Target, a bacterial NlpC/P60 domain-containing protein: MIRVIPQRDGRFLLEPLKPKKPANSVSRPTSQLDNRKDQPSSGQGYNKFEPWNFSELIMDRARGYCGARYSRGSSLAFSSATDCSGFVQYIYQGFKMDLPRSSAEQAQVGRVVTQSMDFSKMLPGDLLFFRRGGRHVGHAGIYLGEGKMIHASNHRNGVTITDLREPYYQGTFVVAKRVFEVKYGK

Starting minibinder: MTIEELLRKIVKEAAPKINNPTDIVKYALKKVRKLGDKELVEQVYSKTFYTFGLFAEEKEKLQ

All structures and binding effects described here were predicted by computation, not measured.

## Step 1: V25D

Val25, in the binder's second helix, packed against target Leu57. The V25D variant was predicted to bind far worse. No reliable pose emerged, probably because a charged carboxylate is costly to bury against leucine.

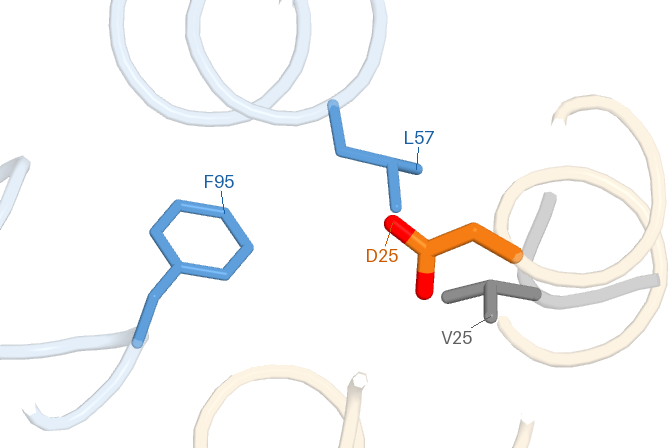
V25D overlaid on the earlier pose near target Leu57 and Phe95, with the old side chain gray, the new one orange and target residues blue. Here and below, any dashes link polar atoms that lie close in one sampled model; the description keeps to bonds found in a majority of the models.

## Step 2: Y50R and K61R

In the binder's third helix, Tyr50 rested on target Met1, while Lys61 had no stable partner. Together, Y50R and K61R were predicted to be roughly binding-neutral and were not kept. The pose shifted and neither arginine held a contact, suggesting that the Met1 contact was dispensable.

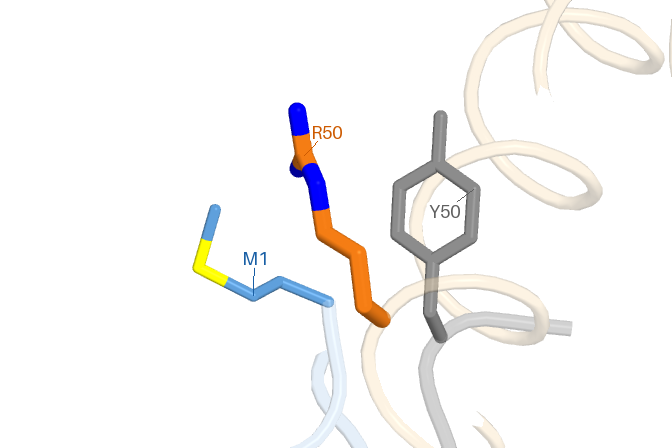
Y50R beside target Met1.

## Step 3: F52L

Binder Phe52, also in the third helix, packed against target Ile2, Phe54 and Leu57. The model said F52L weakened the interface. Leucine reached target Ile2 and Trp52 but not Phe54 or Leu57, so it probably filled this hydrophobic patch less fully than the ring.

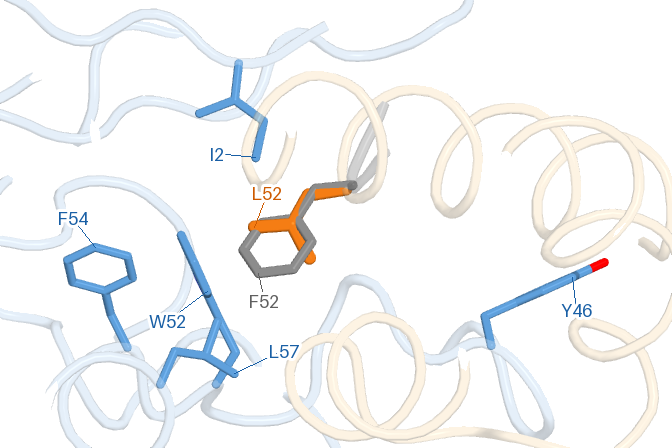
F52L with target Ile2, Tyr46, Trp52, Phe54 and Leu57.

## Step 4: Y45F

Binder Tyr45, in the third helix, lay against target Arg61 and Phe95 and hydrogen-bonded to Asp60 and the Arg61 backbone. The computed call on Y45F was favorable, making it the best design so far. Phenylalanine kept the packing without the hydrogen bonds, and binder Pro21 and Phe52 gained contact with target Trp52. Those bonds may not have repaid the cost of taking the hydroxyl out of water.

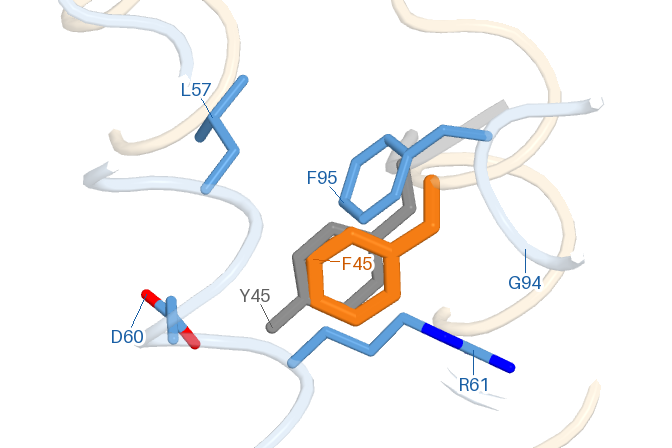
Y45F with target Leu57, Asp60, Arg61, Gly94 and Phe95.

## Step 5: G53A

Binder Gly53, in the third helix, only grazed target Met1. G53A likely made the binder neither tighter nor looser, and it was set aside. Although binder Glu42 gained a hydrogen bond to target Tyr90, the alanine found no lasting partner, so its methyl apparently added little.

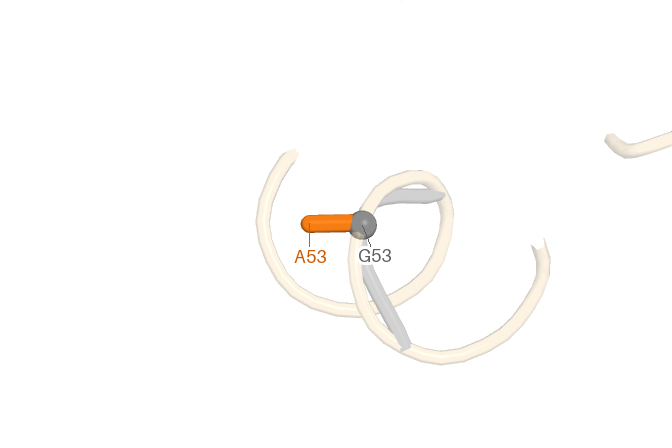
G53A, with the earlier binder overlaid on the new pose and no target residue near enough to draw.

## Step 6: V25A

This change shortened binder Val25, which sat against target Leu57. Much weaker binding was computed for V25A. Alanine still touched Leu57, but binder Thr48 lost target Phe54. Taken with V25D, this suggested a need for both hydrophobicity and bulk here.

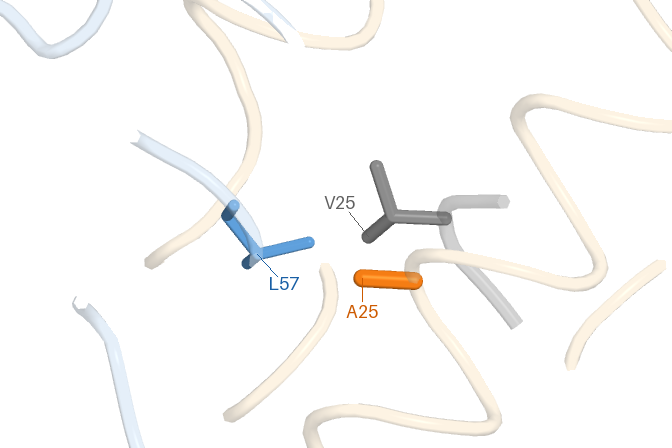
V25A beside target Leu57.

## Step 7: E42H

Binder Glu42, in the third helix, formed a salt bridge with target Arg61 and a hydrogen bond to Tyr65. The E42H variant bound far worse in the prediction. Histidine merely brushed target Arg61 and Tyr90, and binder Phe49 lost target Phe95. A mostly neutral ring probably could not replace the carboxylate's pairing with arginine.

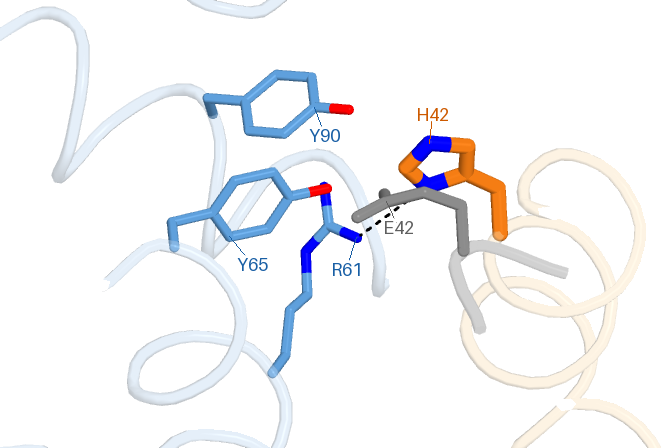
E42H with target Arg61, Tyr65 and Tyr90.

## Step 8: T48Y

Binder Thr48, in the third helix, nestled against target Phe54 and Phe95. T48Y was a large predicted loss for binding. The model could not place the binder with confidence, perhaps because tyrosine was too big for the space threonine had occupied.

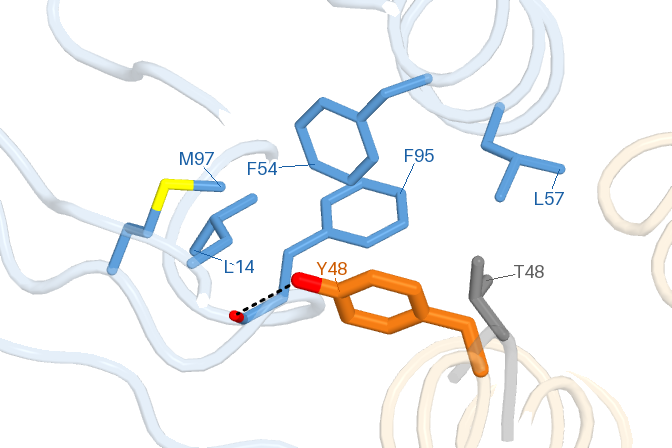
T48Y with target Leu14, Phe54, Leu57, Phe95 and Met97.

## Step 9: R33N and F45E

Arg33, in the binder's second helix, formed a salt bridge with target Asp60, and binder Phe45 packed against target Arg61 and Phe95. The model said R33N and F45E together severely weakened the interface. No dependable pose remained. Losing the charge pair and putting an acid near Asp60 in place of a ring could both have hurt, but their effects were not separated.

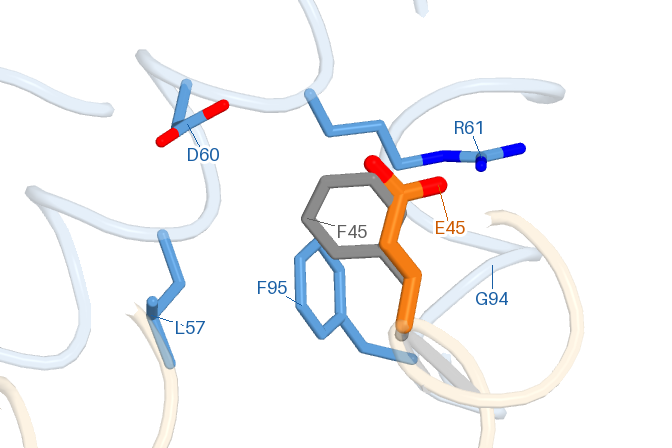
F45E overlaid on the earlier pose near target Leu57, Asp60, Arg61, Gly94 and Phe95.

## Step 10: T22V

Thr22, in the binder's second helix, hydrogen-bonded to the backbone of target Asn53 and touched Asn53, Glu56 and Leu57. The predicted effect of T22V was favorable, and it joined Y45F in the best design so far. Valine packed against target Trp52, Glu56 and Leu57, so a methyl seemed to suit this largely nonpolar spot better than a hydroxyl. Elsewhere, binder Glu42 gained a hydrogen bond to target Tyr90, while binder Ser46 lost its backbone bond to target Gly94.

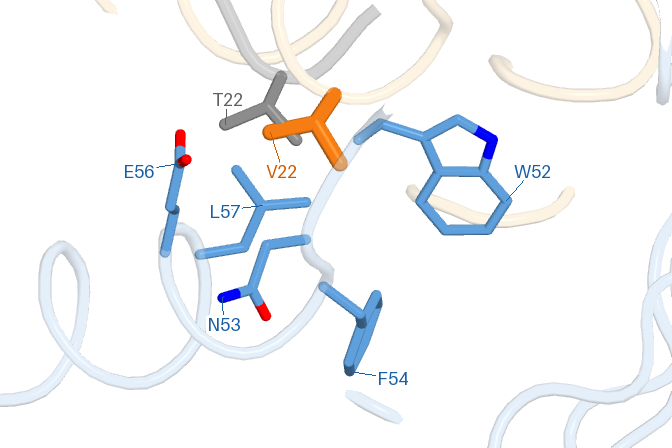
T22V with target Trp52, Asn53, Phe54, Glu56 and Leu57.

## Step 11: K26R

Lys26, in the binder's second helix, formed a salt bridge with target Glu56. K26R left predicted binding about as tight as in the best design so far and was not adopted. Arginine made the same bridge, suggesting that either positive side chain would serve.

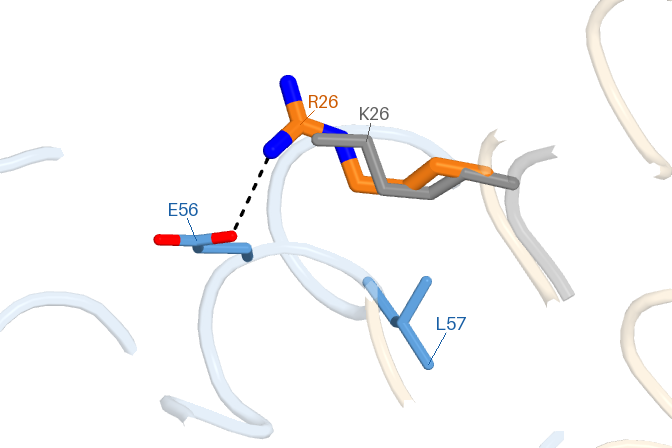
K26R with target Glu56 and Leu57.

## Step 12: F52Y

Binder Phe52 by now touched target Ile2, Tyr46, Trp52, Phe54 and Leu57. For F52Y, the computation gave much weaker binding. Tyrosine kept only Ile2, the pose moved, and binder Asn19 and Asn20 lost their contacts with target Glu50 and Trp52, respectively. The hydrophobic patch probably had neither room nor a partner for the hydroxyl.

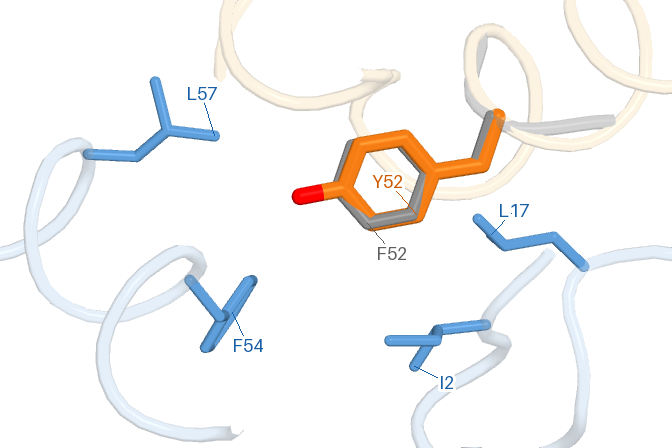
F52Y, with the earlier binder overlaid on the new pose, near target Ile2, Leu17, Phe54 and Leu57.

## Step 13: F52V

This change put a small, branched side chain in place of binder Phe52, which spanned that same patch. The F52V variant was predicted to bind worse. Valine reached only target Ile2. Like leucine, it was nonpolar but apparently too small to cover the site.

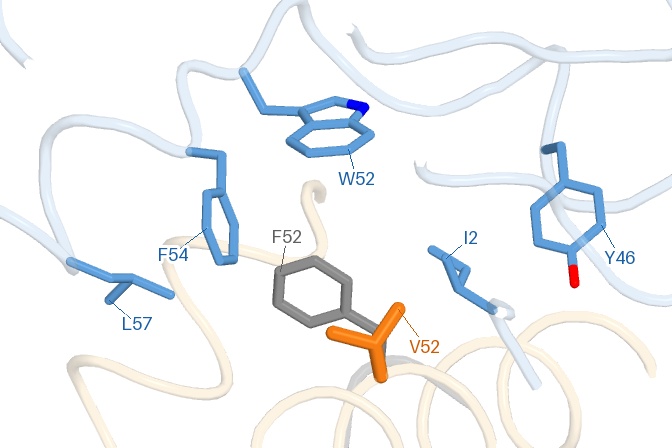
F52V with target Ile2, Tyr46, Trp52, Phe54 and Leu57.

## Step 14: F49Y and E60L

In the binder's third helix, Phe49 sat among target Ile2, Val4, Leu14, Phe54 and Phe95, while Glu60 only skimmed target Lys18. F49Y with E60L was a predicted gain for binding, and both entered the best design so far. Tyrosine kept the packing, added target Lys96 and hydrogen-bonded to the Phe95 backbone. Binder Leu60, Lys59 and Gln63 settled against target Tyr46, with Lys59 leaving target Phe49. The satisfied hydroxyl, the new packing or both may have been responsible.

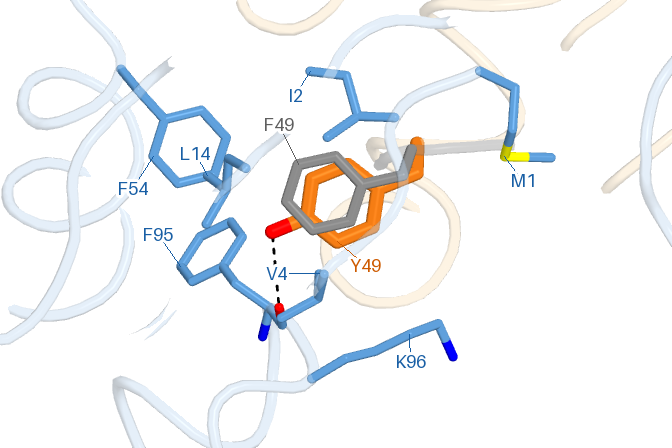
F49Y with target Met1, Ile2, Val4, Leu14, Phe54, Phe95 and Lys96.

## Step 15: Y49H

Binder Tyr49 filled that hydrophobic pocket and bonded to the backbone of target Phe95. The model said Y49H greatly weakened the interface. Histidine retained only target Phe95 and Lys96, the pose shifted, and binder Lys59 and Leu60 came off target Tyr46. The smaller, more polar ring probably could not fill the pocket as phenylalanine and tyrosine had.

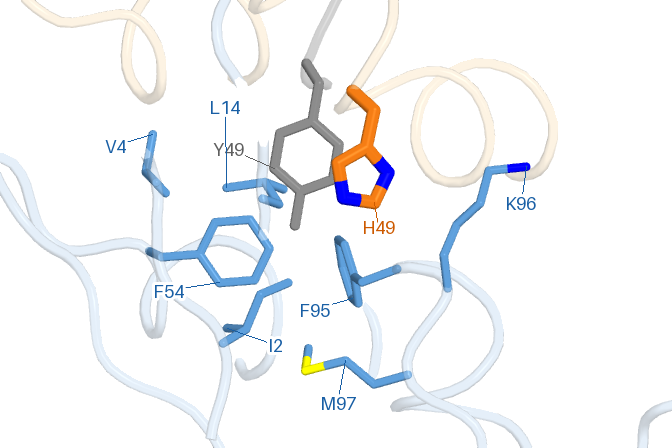
Y49H with target Ile2, Val4, Leu14, Phe54, Phe95, Lys96 and Met97.

## Step 16: K59N

Lys59, late in the binder's third helix, lay against target Tyr46. The computed call on K59N was strongly unfavorable. No trustworthy pose was found. Asparagine lacks lysine's long aliphatic chain and favors helices less, though the lost contact alone hardly explained so large an effect.

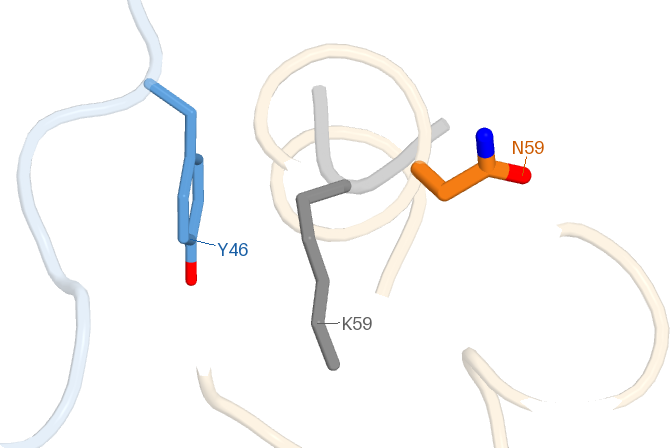
K59N overlaid on the earlier pose beside target Tyr46.

## What the predictions favor

The best design overall, from step 14, carried T22V, Y45F, F49Y and E60L: MTIEELLRKIVKEAAPKINNPVDIVKYALKKVRKLGDKELVEQVFSKTYYTFGLFAEEKLKLQ

Its modelled interface was confident, and it was predicted to bind far better than the starting design.

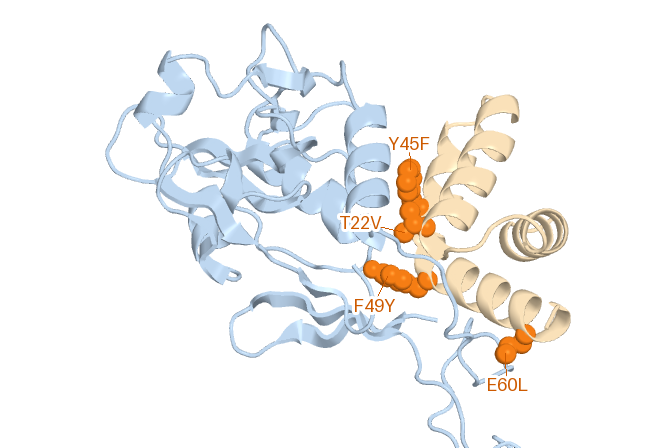
The final complex, with the target pale blue, the binder pale orange and side chains that differ from the start as orange spheres.

The predictions favored a closely fitted hydrophobic core. Binder position 49 called for tyrosine or phenylalanine in the pocket of target Ile2, Val4, Leu14, Phe54 and Phe95. Phenylalanine suited binder position 52, against target Ile2, Phe54 and Leu57, and position 45, against target Arg61 and Phe95. Valines at binder positions 22 and 25 covered target Leu57, while a compact threonine at 48 fitted against target Phe95.

Around that core, the favored designs paired binder Glu42 with target Arg61, and lysine or arginine at binder position 26 with target Glu56. They also kept binder Arg33 opposite target Asp60 and placed binder Lys59 and Leu60 on target Tyr46, though Arg33 and Leu60 were never tested alone.

On the binder, the predictions argued against charge or reduced bulk at 25, histidine at 42 or 49, a large ring at 48, a hydroxyl or smaller side chain at 52, and asparagine at 59. Hydroxyls had to be judged site by site: the best design shed those at 22 and 45 despite their hydrogen bonds, and gained one at 49, where the target's backbone offered a partner.